Client: A tryptophan stands out in this site on a gammaproteobacterial tRNA-uridine aminocarboxypropyltransferase. The target sequence is MARQRCSRCKRPISTCLCADIVAATNTWPLVILQDLREATHPLGTARLASLSYSDCLLQTLAVKQDVLPSLPENCVLIYPGDESLPVEELREHSPRPLVFLDASWRRSRKMLYTWPMLQSLPRFSLNAVPVSRYRIRRASEPDALSTLEAIVYTLQELEGRKVTHQRVLQAMDRMIDRQIEHMGADVYQRNYR

The starting minibinder is MSKELMENMRAYIIFMQGGVSFEAQLKYFSKVSKDDIRKMAEIFSPFFEDYPEYKELFDELLK

Here is the predicted structure of the unmutated complex.
């Protein structure tokens, strides 16, 4: 029998993330440019962000096939690197659209190479980030955060309302725990039926 | 599953969410026992069929 999928989150019903969605208002608009491989990735969480934040556009792109769609005016890229300014400097600005790349590290580099317009955007990053409760902080690693963590910490820095944004991160934690539970059950069924 | 294995599985899934570099993943997981690395490779093996690039970490750790 074919497994049913949720029409909203596209996950199988057993691992549906819809109960984890948190209604969160954001003042700074979000644009998530998602590599196509992440859209079908069974462990991906970018859709949780797009379904939780009130002003969030998720655009899925095939890097070698698609033309980069027009980005909102005045947008900035949130991406690590030596050329990136600290995200804290944006506090002096009126809210601007924040662009994030949802891809593996290697493929996010390919996105930048493929679409030079992304390289021309003003670039900001979280250079000093809070330690995740699930891992040791890697202050010297420019790519130590997941895309959803980067979104949450950036919005906390720019607009406060830490309780609201932390609820989104907590939703990610619940979704991951459910995934691990599901994976454990699948291994048991394969090995001990 | 042990608590330690569960925490390492959480870390791996989180690293996969946002493009943590191969080198950063190696640095993190080189401290994990090979027994736990083998268990994780078994658990994630169905994932590797569609996403073979993710197997590279485990191949390197188990050398």
């Amino acid at each position: 029998m074919a497994r049913q999928r949720c029409s909203r989150c596209k996950r199988p019903i057993s691992t549906c993330l819809c109960a984890d969605i948190v209604a969160a208002t954001n003042t700074w608009p979000l644009v998530i440019l998602q590599d196509l491989r992440e859209a079908t990735h069974p462990l991906g969480t970018a859709r949780l962000a797009s379904l939780s934040y009130s002003d969030c556009l998720l655009q899925t792109l095939a890097v070698k096939q698609d033309v980069l769609p027009s980005l909102p005016e005045n947008c900035v890229l949130i991406y690590p690197g030596d050329e990136s300014l600290p995200v804290e400097e944006l506090r002096e600005h009126s809210p601007r659209p924040l662009v994030f790349l949802d891809a593996s590290w290697r493929r996010s580099r390919k996105m930048l190479y493929t679409w030079p317009m992304l390289q021309s955007l003003p670039r900001f990053s979280l250079n000093a980030v809070p330690v995740s409760r699930y891992r040791i902080r890697r202050a010297s690693e420019p790519d130590a955060l997941s895309t959803l963590e980067a979104i949450v910490y950036t919005l906390q820095e720019l607009e406060g309302r830490k309780v609201t944004h932390q609820r989104v991160l907590q939703a990610m934690d619940r979704m991951i725990d459910r995934q691990i539970e599901h994976m454990g059950a699948d291994v048991y069924q394969r090995n001990y039926r | 599953m042990s608590k330690e294995l569960m925490e390492n599985m959480r870390a791996y899934i989180i690293f996969m969410q946002g493009g943590v570099s191969f080198e950063a993943q190696l640095k993190y997981f080189s401290k994990v026992s090979k027994d736990d690395i083998r268990k994780m490779a078994e658990i994630f093996s169905p994932f590797f069929e569609d996403y073979p690039e993710y197997k590279e970490l485990f191949d390197e750790l188990l050398k």

What holds them together?

Consultant: The binder's first helix lies against the target's Leu43, Ile176 and Ile180, the following loop reaches that tryptophan, Trp105, and the third helix covers His41, Pro42 and Met183. Every structure and effect on binding here comes from computation, not experiment.

Client: Describe how the binder with Gly19→Ile and Ala24→Lys binds compared with the starting design.

Consultant: It is predicted to bind more tightly and becomes the running best. Gly19 only grazes the target, whereas isoleucine nestles among its Tyr79, Pro80, Leu101, Trp105 and Ser108. Lys24 adds a salt bridge to target Asp143. Filling a largely hydrophobic pocket and pairing charges could both help.

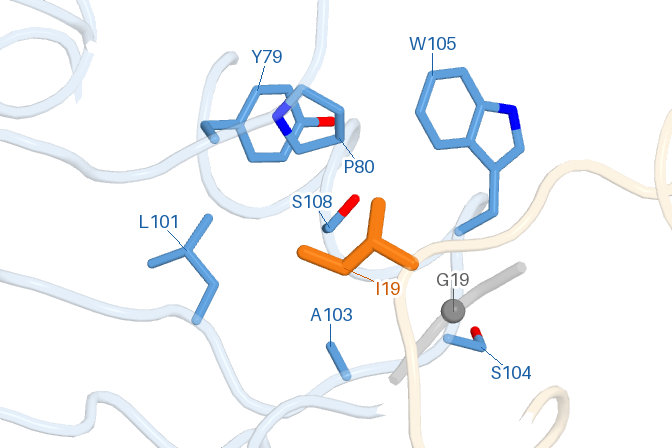
Gly19→Ile near target Tyr79, Pro80 and Trp105, with the old side chain gray, the new orange and target residues blue. The close-ups each come from a single predicted structure, whose polar contacts are dashed; some don't hold up in repeat predictions, and the text doesn't count them.

Client: Do Arg10→Phe, Gly18→Thr and Glu42→Met give better affinity than the running best has?

Consultant: No, far poorer predicted affinity, with no reliable placement on the target. The substitutions remove Arg10's salt bridge to target Asp177 and replace Glu42, which hydrogen-bonds to target Asn191. Threonine may also crowd a spot where glycine just fits.

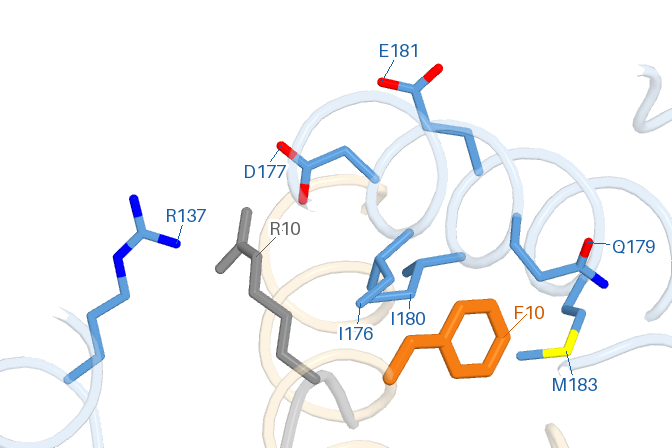
Arg10→Phe overlaid on the earlier pose, near target Ile176, Asp177 and Ile180.

Client: What would you expect from Ile14→Tyr, Ile19→Leu and Ser21→Gln?

Consultant: Expect much weaker binding; the mutant has no convincing docked arrangement. In the running best, Ile14 touches target Ser146, and Ile19 and Ser21 both touch Trp105. Added bulk or altered branching may fit poorly there.

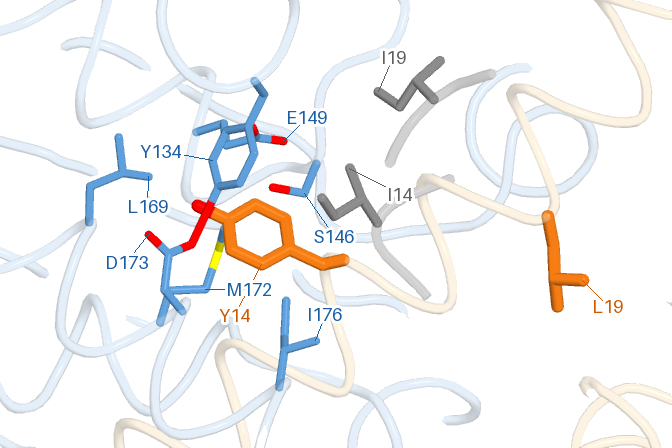
Ile14→Tyr and Ile19→Leu overlaid on the earlier pose, with target Tyr134, Ser146 and Glu149.

Client: How does the Lys27→His mutant compare?

Consultant: It is predicted to bind more weakly. Neither side chain holds a steady target contact. The binder's Tyr28 leaves target Ala139 and, with Phe29, meets Ile136, but that shift doesn't clearly explain the loss.

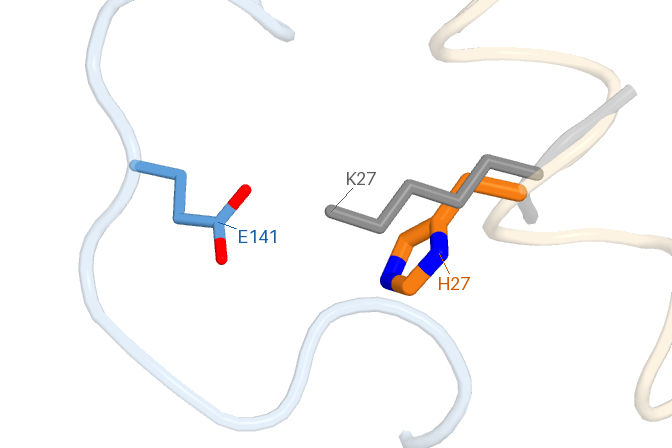
Lys27→His near target Glu141.

Client: Do Arg10→Met, Tyr28→Glu and Asp50→Glu improve affinity?

Consultant: No, modelled affinity is far poorer, and the binding position is uncertain. Methionine cannot pair with target Asp177, and glutamate lacks the ring that Tyr28 rests on target Arg138 and Ala139. Asp50 has little contact to lose, so the other two are likelier causes.

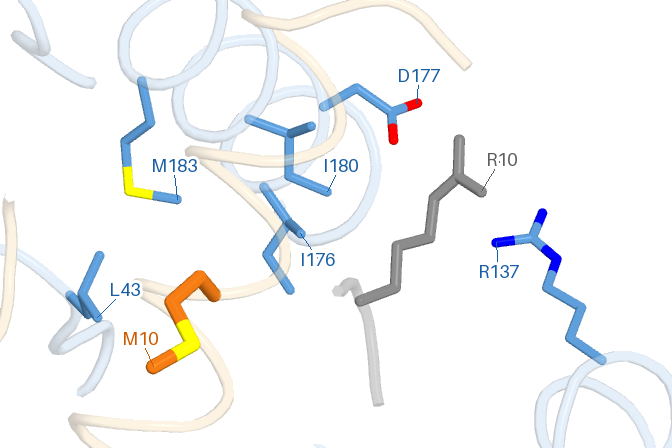
Arg10→Met overlaid on the earlier pose, near target Arg137, Asp177 and Ile180.

Client: What should I expect from Glu7→Asp, Ile14→Thr and Ile19→His?

Consultant: Expect roughly unchanged binding, so the running best stays. His19 keeps isoleucine's pocket contacts and hydrogen-bonds to the target backbone at Leu101 and Ala103. However, position 7 trades a salt bridge with target Arg138 for contact with Tyr134, and Thr14 only skims the surface. Gains and losses may cancel.

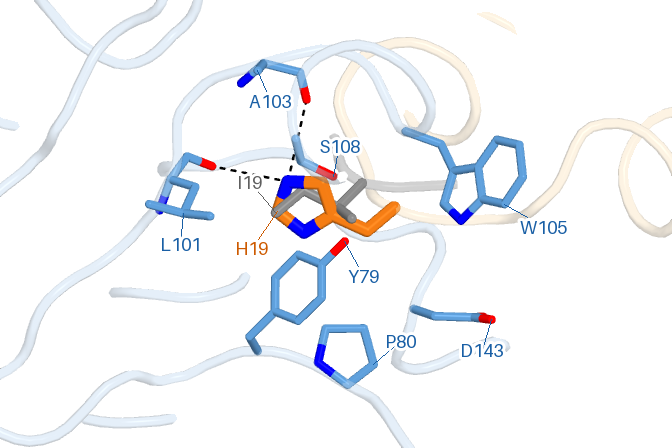
Ile19→His among target Tyr79, Leu101, Ala103 and Trp105.

Client: Describe the binding of the mutant with Ser33→Pro and Phe47→Leu.

Consultant: It is computed to be weaker than the running best's. Phe47 covers the target's His41, Pro42 and Leu43; leucine keeps only Pro42 and adds Met183. Position 33 has no lasting target contact either way, though proline could alter the binder's loop. Either substitution might be responsible.

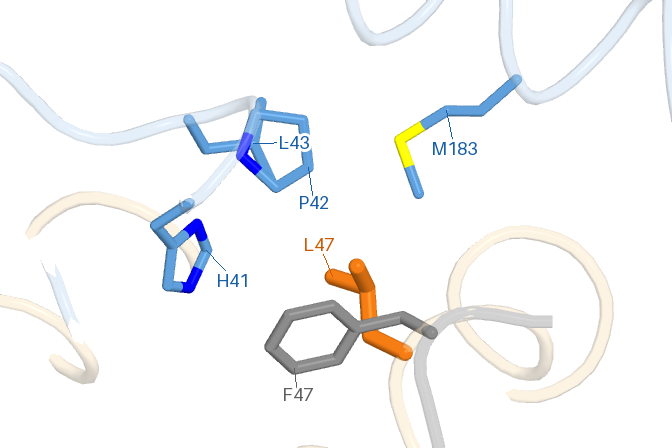
Phe47→Leu beside target His41, Pro42, Leu43 and Met183.

Client: Do Arg10→His and Gln17→Ala give better affinity?

Consultant: No, far poorer predicted affinity, without a trustworthy pose. Gln17 hydrogen-bonds to the target's Thr45 and the backbone of Leu43, which alanine's methyl group cannot do. Histidine, shorter and mostly neutral, is also an unlikely substitute for arginine opposite target Asp177.

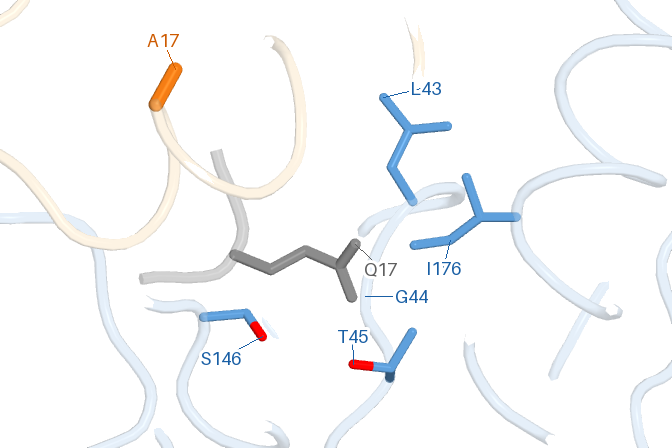
Gln17→Ala overlaid on the earlier pose, near target Leu43, Gly44 and Thr45.

Client: What would you expect with Glu7→Tyr and Lys24→Asn?

Consultant: Expect weaker binding, likely. Two salt bridges go, from Glu7 to target Arg138 and from Lys24 to target Asp143. Tyrosine leans on the target's Arg135 and asparagine just brushes Pro142, apparently too little compensation on this charged loop.

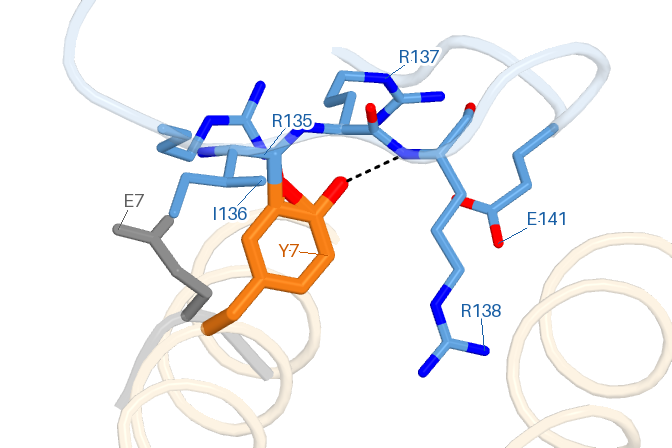
Glu7→Tyr near target Arg135, Arg137 and Arg138.

Client: How does a mutant with Ile19→Val, Glu42→Arg and Tyr51→Met bind?

Consultant: More weakly, by prediction. Valine stays in the pocket but no longer reaches target Leu101. Arg42 loses the hydrogen bonds to target Arg190 and Asn191, perhaps through charge repulsion. Met51 keeps target His41 but gives up tyrosine's contact with Arg37 and hydrogen bond to Thr40. All three could contribute.

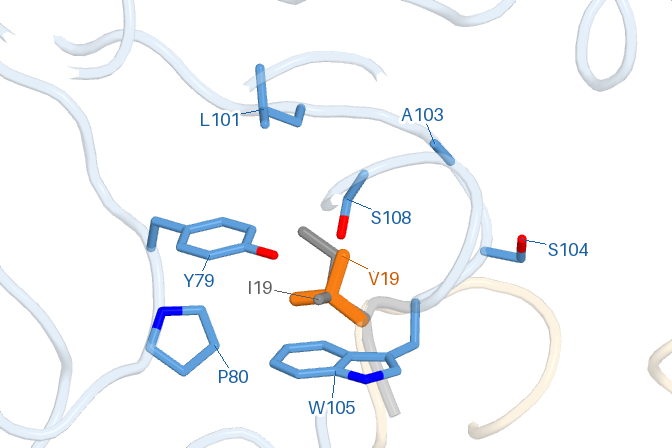
Ile19→Val among target Tyr79, Pro80, Leu101 and Trp105.

Client: Does Ser33→Pro alone improve affinity?

Consultant: No, computed affinity is poorer. Neither residue engages the target, yet the binder's Ile14 loses target Ser146 and its Tyr28 moves from Ala139 to Arg137. Proline's rigid backbone may act indirectly, and it could account for the earlier loss alongside Phe47→Leu.

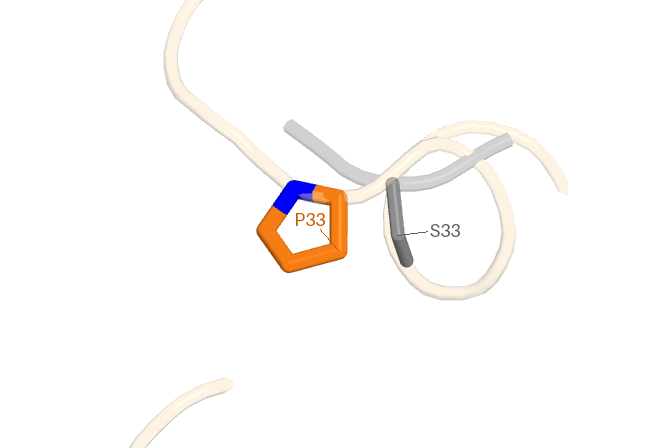
Ser33→Pro, with no target residue close enough to draw.

Client: What would you expect from Arg10→Ile, Ile19→Pro and Pro46→Met?

Consultant: Expect much weaker binding, with no dependable model of the complex. The salt bridge to target Asp177 is again impossible, proline may distort the loop entering the target's Trp105 pocket, and Pro46, which rests on target Arg190, is replaced. Their effects can't be separated.

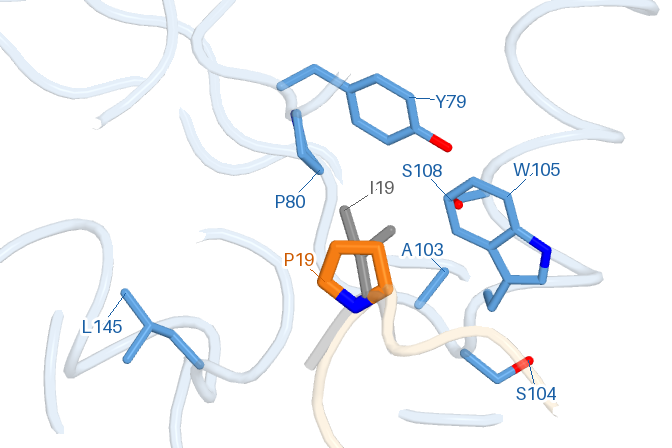
Ile19→Pro overlaid on the earlier pose, near target Tyr79, Pro80 and Trp105.

Client: Describe how the mutant with Lys24→Tyr and Glu42→Gln binds.

Consultant: It is modelled as binding more weakly than the running best. Gln42 preserves glutamate's contacts with target Val187, Arg190 and Asn191. Tyr24 lies against target Glu141 and Ala144 but forfeits the Asp143 salt bridge. That seems the likelier cost, though losing the charge at 42 may matter too.

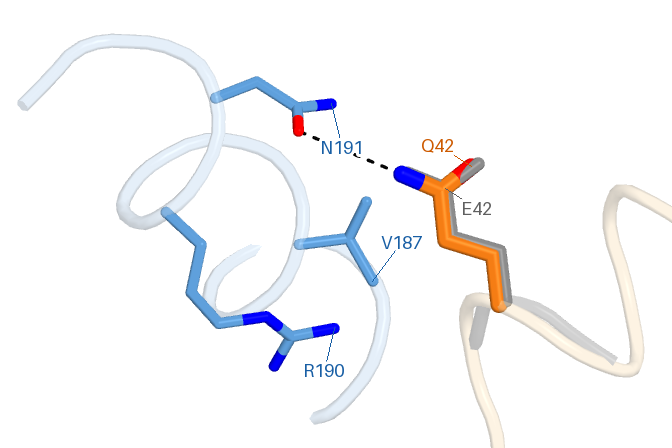
Glu42→Gln beside target Val187, Arg190 and Asn191.

Client: Do Ser21→Asp, Phe47→Leu and Phe48→Tyr give better affinity?

Consultant: Yes, better predicted affinity, and this mutant becomes the running best. Asp21 touches target Trp105 as serine does, Leu47 keeps only Pro42 of phenylalanine's partners, and position 48 still has no stable target contact. Elsewhere, the binder's Ile14 gains target Ala144 and Leu145, and its Gln17 hydrogen-bonds to His41, while some other contacts go. The benefit may come from that resettling, with no single substitution identifiable as the cause.

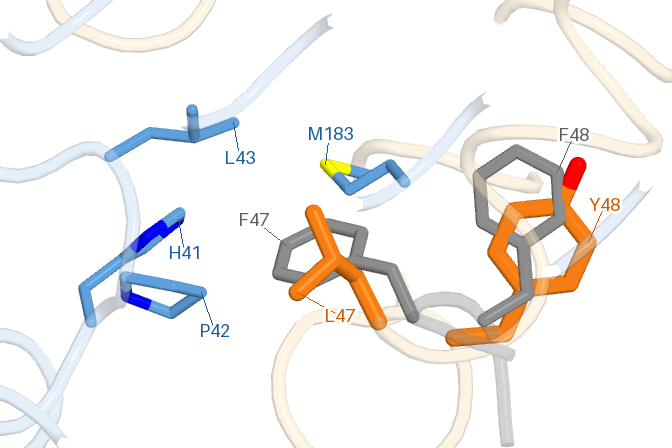
Phe47→Leu and Phe48→Tyr, with target His41, Pro42, Leu43 and Met183.

Client: What should I expect from Tyr54→His and Glu56→Asp?

Consultant: Expect much weaker binding; no pose is credible. Tyr54 both packs against and hydrogen-bonds to target His41, which the shorter histidine may not manage. Glu56 hardly reaches target Arg106, so suspicion falls mainly on position 54.

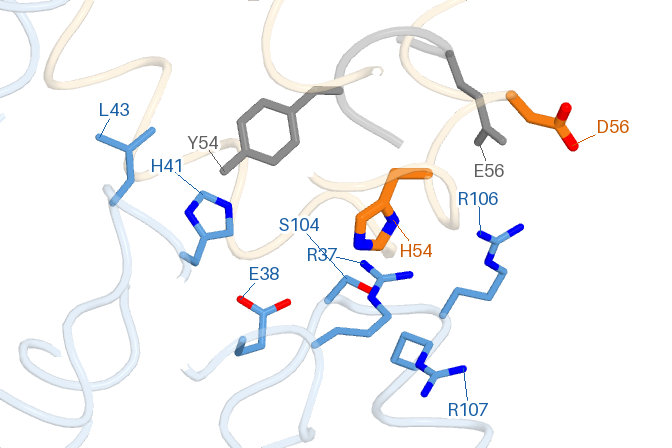
Tyr54→His and Glu56→Asp overlaid on the earlier pose, near target Arg37, His41 and Arg106.

Client: How does the mutant with Gln17→Arg and Phe44→Gly compare?

Consultant: It is predicted to bind far more weakly. Arg17 keeps the hydrogen bond to target His41 and adds salt bridges to Glu38 and Asp102. But Gly44 loses phenylalanine's contact with target Met183, as does the binder's neighbouring Ile43. Removing the ring and loosening the helix may outweigh the new charge pairs, though arginine itself could fit badly.

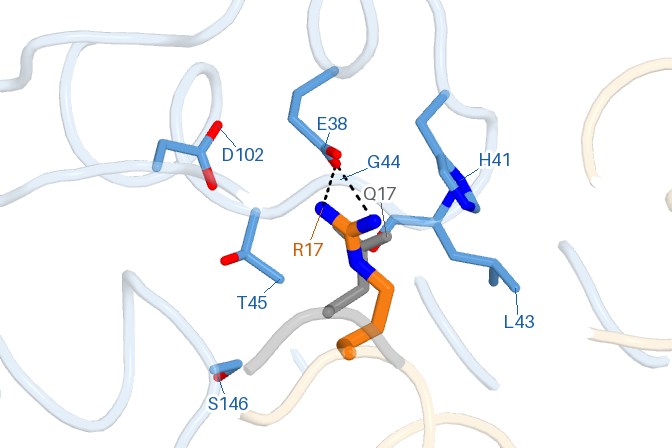
Gln17→Arg among target Glu38, His41, Leu43 and Asp102.

Client: Does Met9→Leu give better affinity?

Consultant: Yes, better computed affinity, so it is carried forward. Both residues pack against target Ile180, and the binder's Ile43 loses target Val187, so the contacts don't explain the gain. Leucine may simply cover this hydrophobic spot with less flexibility.

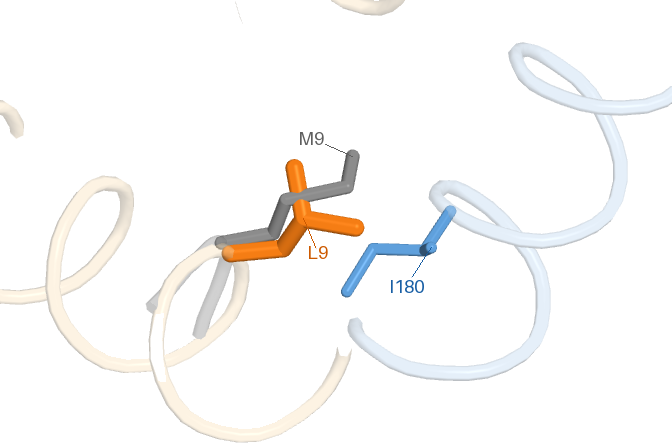
Met9→Leu against target Ile180.

Client: Which design is best overall?

Consultant: That one, combining Met9→Leu, Gly19→Ile, Ser21→Asp, Ala24→Lys, Phe47→Leu and Phe48→Tyr. Its interface is confidently modelled, and it is predicted to bind far better than the start. Its sequence is MSKELMENLRAYIIFMQGIVDFEKQLKYFSKVSKDDIRKMAEIFSPLYEDYPEYKELFDELLK

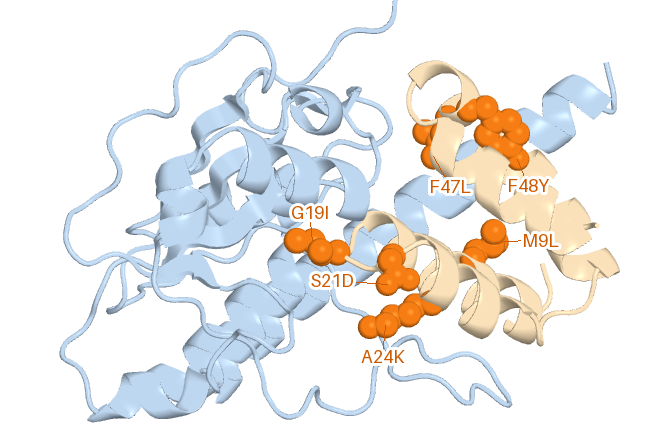
The final complex, target pale blue and binder pale orange, with side chains that differ from the start as orange spheres.

Client: So what does this target want from a binder?

Consultant: The predictions favor hydrophobic side chains at binder positions 9, 13, 43 and 44, covering the target's Leu43, Ile176, Ile180 and Met183, with leucine preferred to methionine at 9. They favor filling the pocket beside target Trp105 from position 19, with isoleucine or possibly histidine.

Among polar contacts, they favor Arg10 opposite target Asp177, Gln17 and the aromatic Tyr51 and Tyr54 around target His41, and Glu42 reaching target Asn191. Every mutant lacking Arg10 fares far worse, though each carries other substitutions. Lysine also looks preferable at 24, although its salt bridge is absent from the final model, where the binder's Glu7 and Lys27 pair with target Arg137 and Glu141.

They disfavor proline at 33 and histidine at 27, each costly alone despite no steady target contact. Less certainly, they argue against glycine at 44, valine, leucine or proline at 19, and trading hydrophobic packing for extra salt bridges.